The starting design was a 116-residue nanobody directed at the iron-sulfur cluster assembly protein CyaY from Gammaproteobacteria. It lay across the target's β-strands, holding on through CDR3, CDR2 and part of its framework.

Target sequence: MNEAEFLAEAEATLLALEDAIDECEGALDFESSSGILTIDCEDTDTQVIVSRQLAMQQIWVAAKSGGFHCQWDDGQWRCTTTGESLHELLNRVLTEQSDGPITL

Starting nanobody: EVQLVESGGGLVQAGGSLRLSCAASGSDISIDHVGWYRQAPGKQRVVVASIFNGGEIYYSNSVKGRFTISRDNAKNTVYLQMNSLKPEDTAVYYCWLFTSRARSYWGQGTQVTVSS

Backbone model:
């Protein structure tokens, strides 16, 4: 994946996550700034940070359970250590930081 | 309470160097995700460098090779060594933590001005 392709896919991904978070009103809120998406988990007063990392061509996720790196793999973002898709990873960490299940 | 006290900003000529410091209290930076962000006038706040909570270090492409992030766990302090400064590096620099309790905290910011 070249730089332009990475930026396009990463930006589209972050925007889609923002739209999905809007549908979780009451459980999640967010703030975004130049490739950094801060997700507020209302139930626990904690956060999950999703950021694009151009030099590594990855999306990084910081959560209570740890840090995760997602790489573009044949049409999806996939966590390099757990094998989860980005959506699977986010649903898991957000659910862990909420009073109920979160599905983005 | 988590508190961040930044220092080391100032005015410097292009090609010069500055070292920023961020002394943290109320959190253990050895296990935190720590970083430096900057915001130029009229621009969004962007990441400059960070140390991920697993120890991995990131630099933005614009500063790679010129800036070095480090931490001194005994002093609970994060540093940003800035060499070969350019006018484009002019910004307010913010220290940032994401703690093991999954909360983020910002310093007040320190101004860095690089004259041509």
């Amino acid at each position: 994946m070249n730089e332009a392709e990475f930026l396009a896919e990463a930006e589209a991904t972050l925007l889609a996550l923002e739209d999905a978070i809007d549908e979780c009103e009451g459980a999640l809120d967010f703030e975004s700034s130049s490739g950094i998406l801060t997700i507020d988990c209302e139930d626990t007063d904690t956060q999950v940070i999703v950021s694009r990392q151009l030099a590594m061509q990855q999306i990084w996720v910081a959560a209570k359970s740890g840090g995760f790196h997602c790489q573009w793999d044949d049409g999806q973002w996939r966590c390099t250590t757990t094998g989860e898709s980005l959506h699977e990873l986010l649903n898991r960490v957000l659910t862990e930081q909420s009073d109920g299940p979160i599905t983005l | 309470e988590v508190q961040l006290v930044e220092s080391g900003g100032g005015l410097v000529q292009a090609g010069g160097s500055l070292r920023l410091s961020c002394a943290a209290s109320g959190s253990d930076i050895s296990i935190d995700h720590v970083g430096w962000y900057r915001q130029a006038p009229g621009k969004q706040r962007v990441v400059v460098a960070s140390i991920f909570n697993g120890g991995e270090i990131y630099y933005s492409n614009s500063v790679k090779g010129r800036f070095t992030i480090s931490r001194d766990n005994a002093k609970n302090t994060v540093y940003l060594q800035m060499n070969s400064l350019k006018p484009e590096d002019t910004a307010v620099y913010y220290c940032w933590l994401f703690t093991s309790r999954a909360r983020s905290y910002w310093g007040q910011g320190t101004q860095v001005t690089v004259s041509s």

Numbering runs sequentially along each chain, not by an antibody scheme. In CDR3, Phe98 rested against the target's strands, Ala102 and Ser104 hydrogen-bonded to target Gln47, and Arg103 formed a salt bridge with target Asp45. Phe52 and Tyr58 of CDR2 met target Trp60, while framework residues Tyr37 and Gln44 reached target Ile36 and Ser34, respectively. All structures and binding changes described here came from computational prediction, and none was measured in the lab.

The first design combined Y58F and F98R and was predicted to weaken binding severely. Tyr58 had lain against the target's Ala55 and Trp60, and Phe98 against its Gln47, Ile49, Ala62 and Ala63. The variant could not be placed reliably. Putting a charged arginine on that largely nonpolar patch was a plausible cause, although this pair alone could not assign blame.

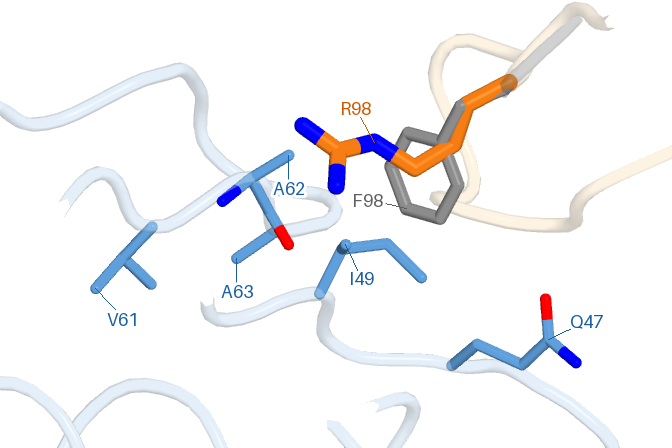
F98R overlaid on the earlier pose near target Gln47, Ile49, Ala62 and Ala63, with the old side chain gray, the new one orange and target residues blue. Each close-up shows one of several predicted models, with close polar atoms joined by dashes; some don't hold up in repeat predictions, and the text doesn't count them.

Y58D with S100E, again made on the starting design, was predicted to be neutral. Asp58 gave up the tyrosine's packing and only brushed target Trp60 and His69. In CDR3, Glu100 grazed target Lys64 just as the serine had, so the opposite charges formed no steady salt bridge. Neither mutation was kept.

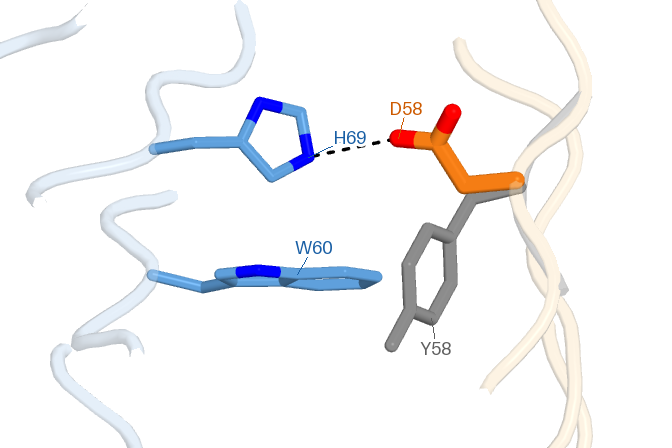
Y58D near target Trp60 and His69, with the old binder overlaid on the new pose.

Y58F alone left predicted binding about the same. The ring stayed against target Trp60 and exchanged Ala55 for Met56 as its other partner. The tyrosine hydroxyl therefore seemed dispensable, which pointed to F98R as the damaging mutation in the first design.

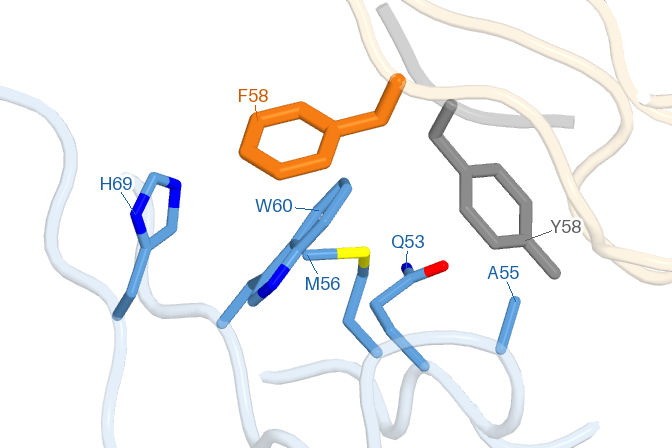
Y58F beside target Ala55, Met56 and Trp60.

The next design, Y59Q with R103Q, was expected to be a weaker binder than the start. Tyr59 in CDR2 had only skimmed target Ala55, whereas Arg103 had paired with target Asp45. No dependable pose emerged. Glutamine cannot form a salt bridge, making R103Q the more natural suspect, but the two mutations were not separated.

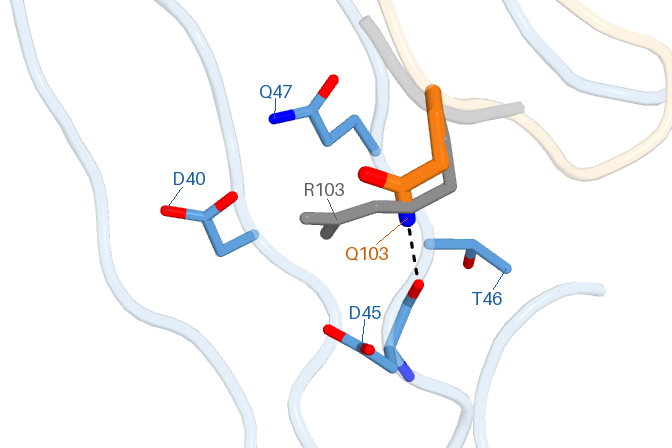
R103Q near target Asp40, Asp45, Thr46 and Gln47.

Together, A102L and S104D were predicted to be strongly deleterious. Ala102 had nestled against target Thr46 and Lys64 while bonding backbone to backbone with Gln47, and Ser104 had also hydrogen-bonded to that glutamine. With both replaced, the model found no convincing placement. Either added bulk or a new charge could have upset this close fit between CDR3 and the strand.

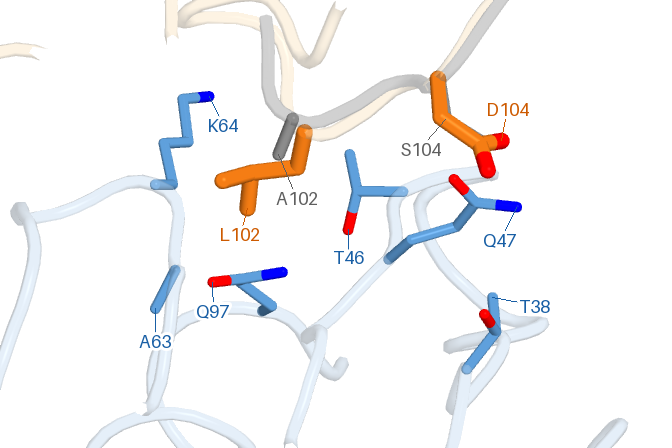
A102L and S104D overlaid on the earlier pose around target Thr46, Gln47 and Lys64.

Y58A made no appreciable difference to predicted binding. Alanine lost the ring's contacts with target Ala55 and Trp60 and made no lasting ones of its own. Since phenylalanine and aspartate had also been tolerated, position 58 appeared to contribute little, despite lying in the interface.

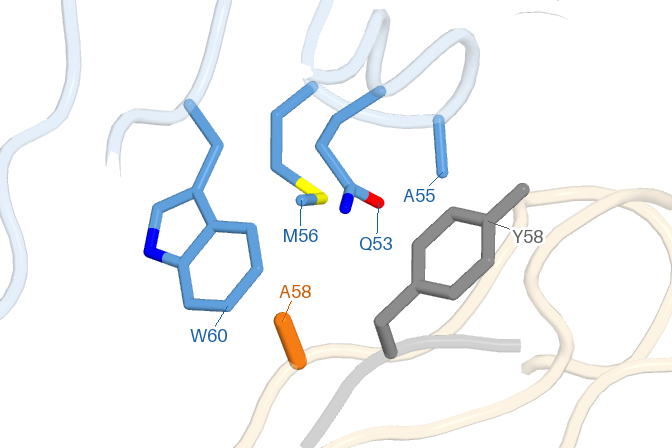
Y58A near target Gln53, Ala55, Met56 and Trp60.

On its own, A102L was predicted to weaken binding sharply. The snug arrangement of alanine against target Thr46, Gln47 and Lys64 gave way to an uncertain pose. Leucine was thus enough to account for the earlier loss with S104D, probably because it could not fit where the two backbones approached each other. The starting design remained the best design so far.

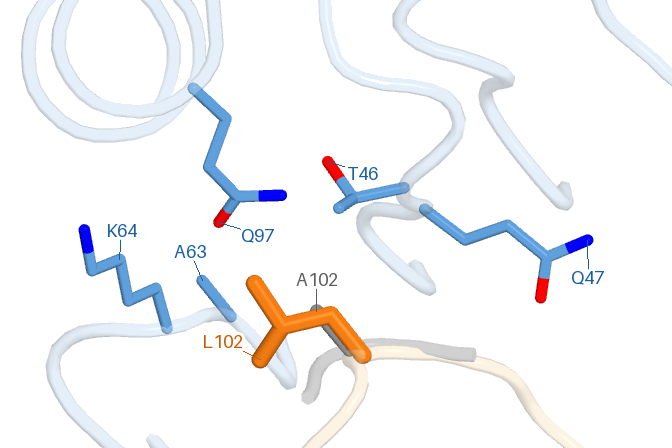
A102L among target Thr46, Gln47, Ala63, Lys64 and Gln97.

H33F with G54D was predicted to strengthen binding. His33 in CDR1 had hardly reached target Ala62, but Phe33 settled against Ala62, Gly66 and Gly67. Small residues like these leave an open surface that a nonpolar ring can cover. Position 54 in CDR2 made no steady contact as either glycine or aspartate, so the contacts suggested Phe33 without isolating it. Both mutations were carried forward.

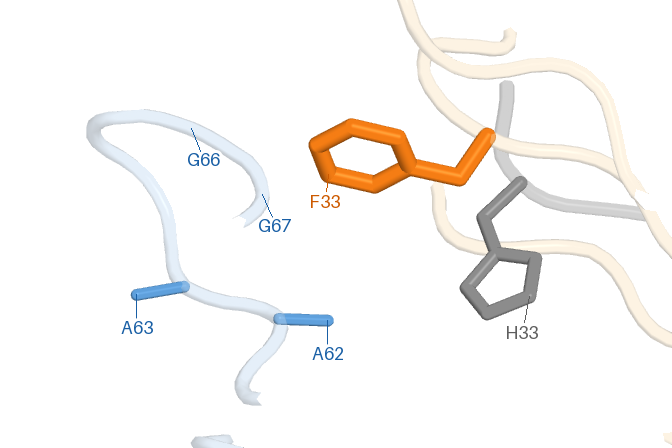
H33F beside target Ala62, Ala63, Gly66 and Gly67.

Adding I29V was predicted to be beneficial. Neither isoleucine nor valine at this CDR1 position had a steady contact with the target, and the changes appeared elsewhere. Binder Phe33 left target Ala62, Gly66 and Gly67 for Trp60, while framework Tyr37 gained contact with target Ser34 and framework Arg45 hydrogen-bonded to it. The smaller side chain may have let the loop settle differently, though the contacts offered no direct explanation. This became the best design so far.

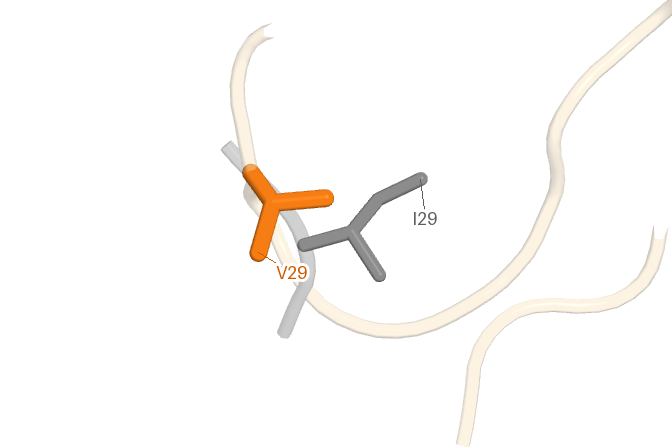
I29V, with no target residue close enough to be shown.

A102T, made on that design, was predicted to weaken binding. Threonine kept alanine's contacts with target Thr46 and Lys64 and the backbone bond to Gln47, and binder Arg103 even gained contact with Gln47. No lost contact explained the result. Taken with leucine, it suggested that this site had little room for more than a methyl group, so alanine stayed.

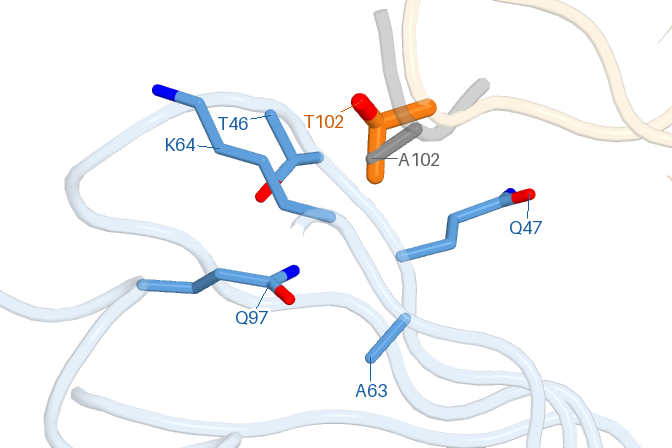
A102T beside target Thr46, Gln47 and Lys64.

With S104N, the nanobody was expected to be a weaker binder than the best design so far. Asparagine preserved the hydrogen bonds to target Gln47 and also reached Ile49. Elsewhere, binder Tyr37 and Arg45 let go of target Ser34, Phe52 lost target Val61, and Phe33 returned to target Ala62, Gly66 and Gly67. The longer side chain may have nudged the whole nanobody, and it was not kept.

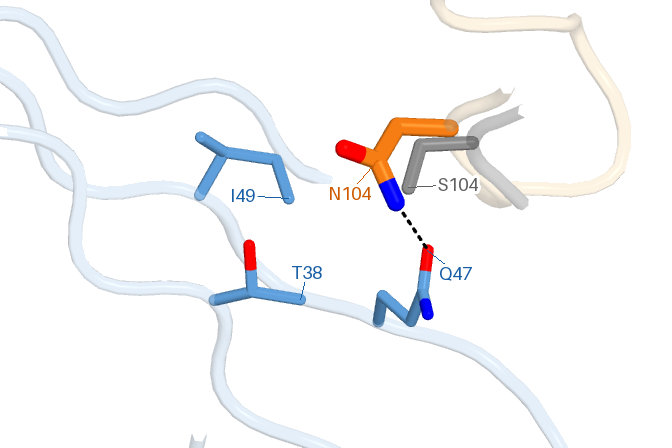
S104N near target Thr38, Gln47 and Ile49.

Pairing D54L with F98V was predicted to be highly deleterious. In the best design so far, Asp54 lay against target His69 and hydrogen-bonded to it, while Phe98 covered target Gln47, Ile49, Ala62 and Ala63. The variant had no trustworthy pose. Valine is nonpolar but probably too short to span that patch, although leucine's inability to bond with the histidine could also have mattered.

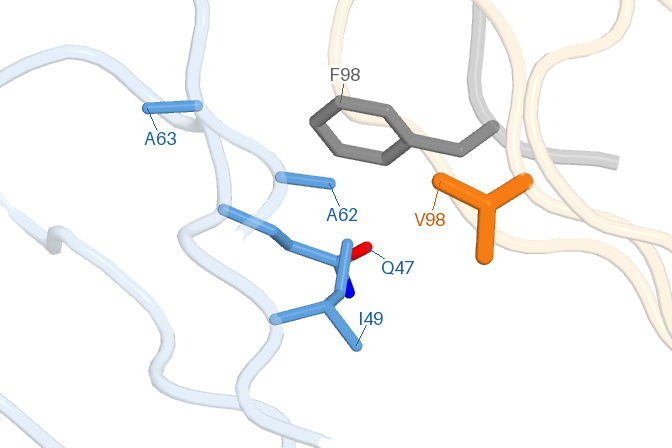
F98V near target Gln47, Ile49, Ala62 and Ala63.

The reversion D54G was predicted to be neutral, and Asp54 was retained. Glycine lost all steady contact with target His69, so that hydrogen bond seemed to be worth little. This favored Phe33 as the source of the earlier gain and F98V as the source of the preceding loss. The contacts of binder Phe33, Tyr37, Arg45 and Phe52 also shifted just as they had with S104N, this time without a penalty, so that shift alone was a poor explanation for the asparagine result.

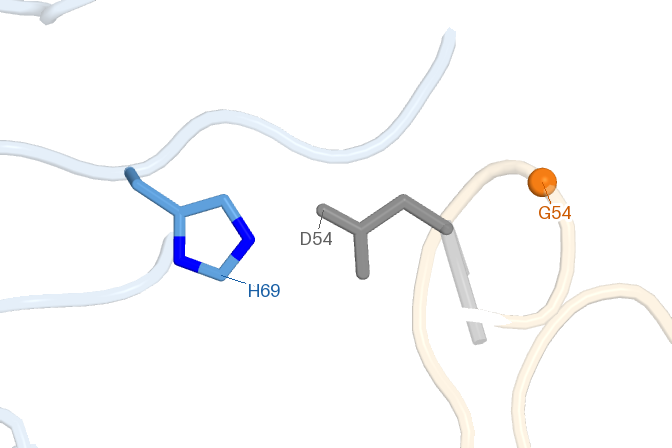
D54G next to target His69.

A large drop in predicted binding followed D54T with A102N. The mutations replaced the aspartate touching target His69 and the alanine tucked against target Thr46 and Lys64, and the complex could no longer be modelled with confidence. Asn102 was the likelier cause, since Asp54 had been dispensable and both larger residues previously tried at 102 had been unfavorable.

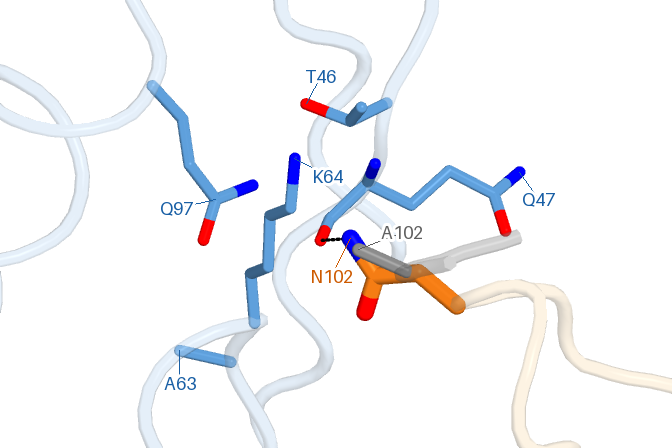
A102N among target Thr46, Gln47, Ala63 and Lys64.

F33Y with Y58A was predicted to strengthen binding. Tyr33 kept the phenylalanine's contacts with target Ile49 and Trp60 and added hydrogen bonds to Ser51 and Gln53. Tyrosine suits such a boundary, with its ring on nonpolar side chains and its hydroxyl available to polar ones. Ala58 only grazed the area around target Ala55, where tyrosine had rested. Binder Glu56 also gained contact with target His69, and Asn61 a hydrogen bond to target Glu3.

Y58A had been neutral in the starting design, making Tyr33 the probable source of the gain, though it was never tested alone. Both mutations entered the best design so far.

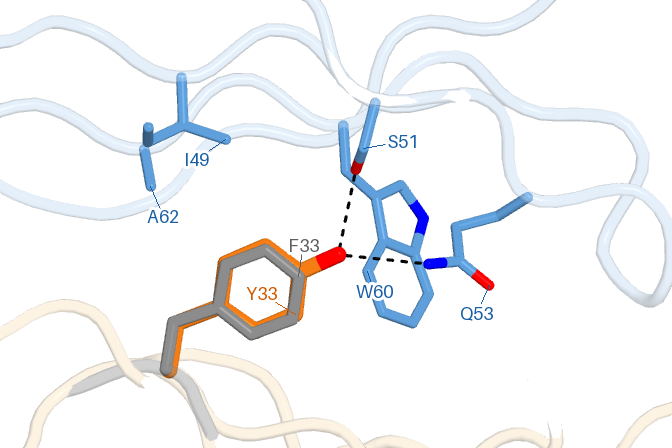
F33Y among target Ile49, Ser51, Gln53 and Trp60.

The design carrying Y33K and Y59S was expected to be a much weaker binder. Lys33 lay against target Trp60 and Ala62 but lost Ile49 and the hydrogen bonds to Ser51 and Gln53. Ser59, like the tyrosine before it, scarcely reached target Ala55. Binder Phe52 and Tyr37 each lost some contact, and a new salt bridge from Arg103 to target Asp40 did not compensate. The changes pointed mainly to position 33, where a flexible, charged chain seemed a poor substitute for the ring.

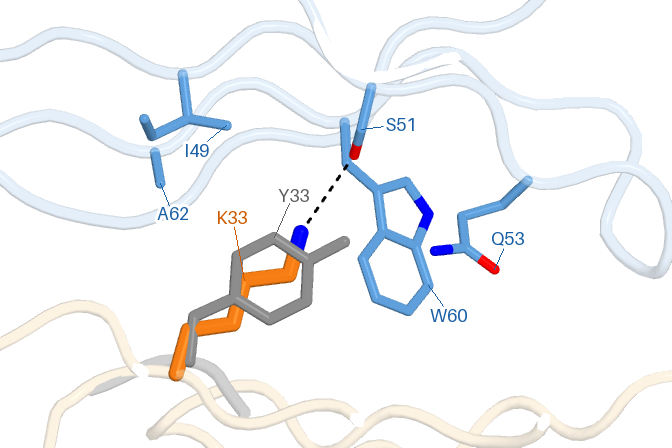
Y33K near target Ile49, Ser51, Gln53, Trp60 and Ala62.

For Y59F with S104N, the predicted effect was neutral. Phe59 remained at the fringe by target Ala55, and Asn104 again kept the bonds to target Gln47 while touching Ile49. The contacts did not show why asparagine was tolerated here after being unfavorable before. Either the new background or Phe59 may have offset its cost, and neither mutation was adopted.

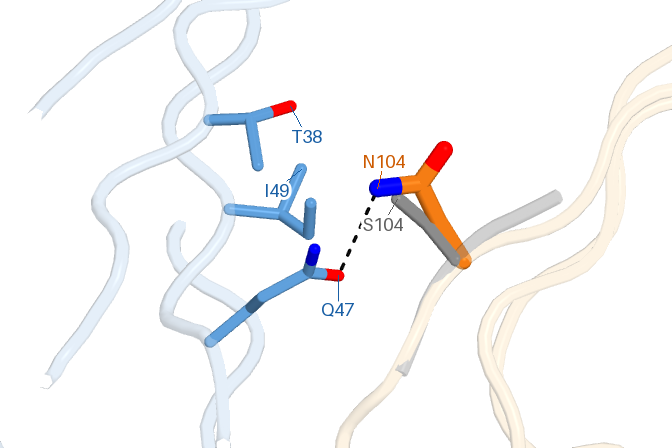
S104N beside target Thr38, Gln47 and Ile49.

W96D was predicted to weaken binding greatly. Trp96, at the base of CDR3, had covered target Ile36 and Ile49, and with aspartate there the model reached no reliable pose. A short, charged side chain would leave those isoleucines uncovered and be costly to bury beside them. It might also have disturbed the loop's own support.

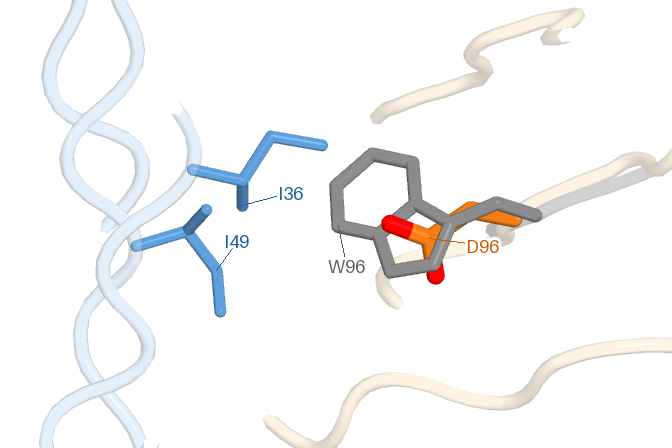
W96D near target Ile36 and Ile49.

F52H with S104T was predicted to be deleterious. His52 kept the phenylalanine's contacts with target Trp60, Gly67, Phe68 and His69, but hydrogen-bonded to the backbone of Val61 in place of packing against it. Thr104 preserved the bonds to target Gln47 and added Ile49. Binder Tyr33, Asn53 and Ala58 gained contacts, while Phe98 lost target Gln47. A more polar ring at 52 or crowding at 104 could have been responsible, and the pair did not distinguish them.

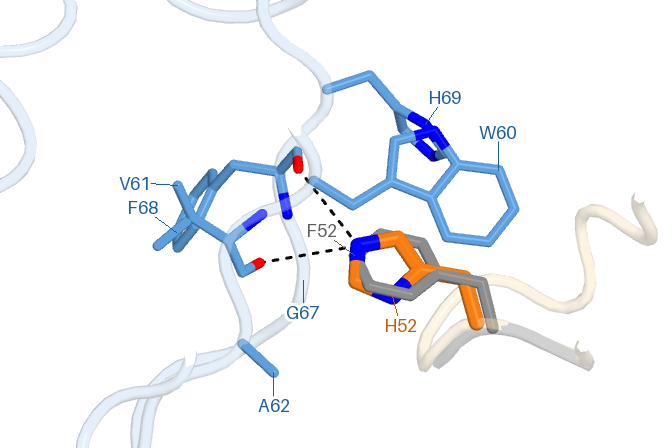
F52H beside target Trp60, Val61, Gly67, Phe68 and His69.

The best design overall was the one obtained with F33Y and Y58A, which differed from the start by I29V, H33Y, G54D and Y58A. It was expected to be a far stronger binder than the starting nanobody, and its interface was modelled with confidence.

Final nanobody: EVQLVESGGGLVQAGGSLRLSCAASGSDVSIDYVGWYRQAPGKQRVVVASIFNDGEIAYSNSVKGRFTISRDNAKNTVYLQMNSLKPEDTAVYYCWLFTSRARSYWGQGTQVTVSS

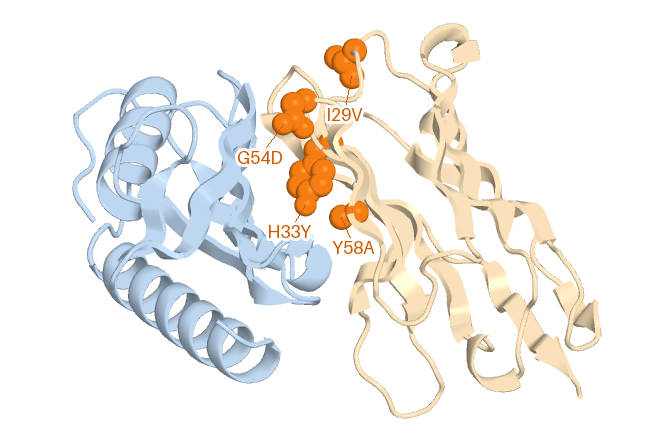
The final complex, with the target pale blue, the binder pale orange and the side chains that differ from the start as orange spheres.

Overall, the predictions favored large aromatic side chains over the target's exposed strands: Trp96 on target Ile36 and Ile49, Phe98 on target Ile49, Ala62 and Ala63, and, less conclusively, Phe52 from target Trp60 across to His69. Position 33 did best as tyrosine, which could both cover target Ile49 and Trp60 and bond to Ser51 and Gln53. Along target Asp45 to Gln47, the favored arrangement was a small alanine at 102, arginine at 103 for the salt bridge, and serine at 104, which no replacement improved on. Valine was preferred to isoleucine at 29, apparently for indirect reasons, while positions 54 and 58 allowed some latitude.

The changes to avoid, on these predictions, were added bulk at 102, a charge at 33, 96 or 98, and a smaller side chain in place of Phe98. Extra contacts alone were no assurance of stronger predicted binding.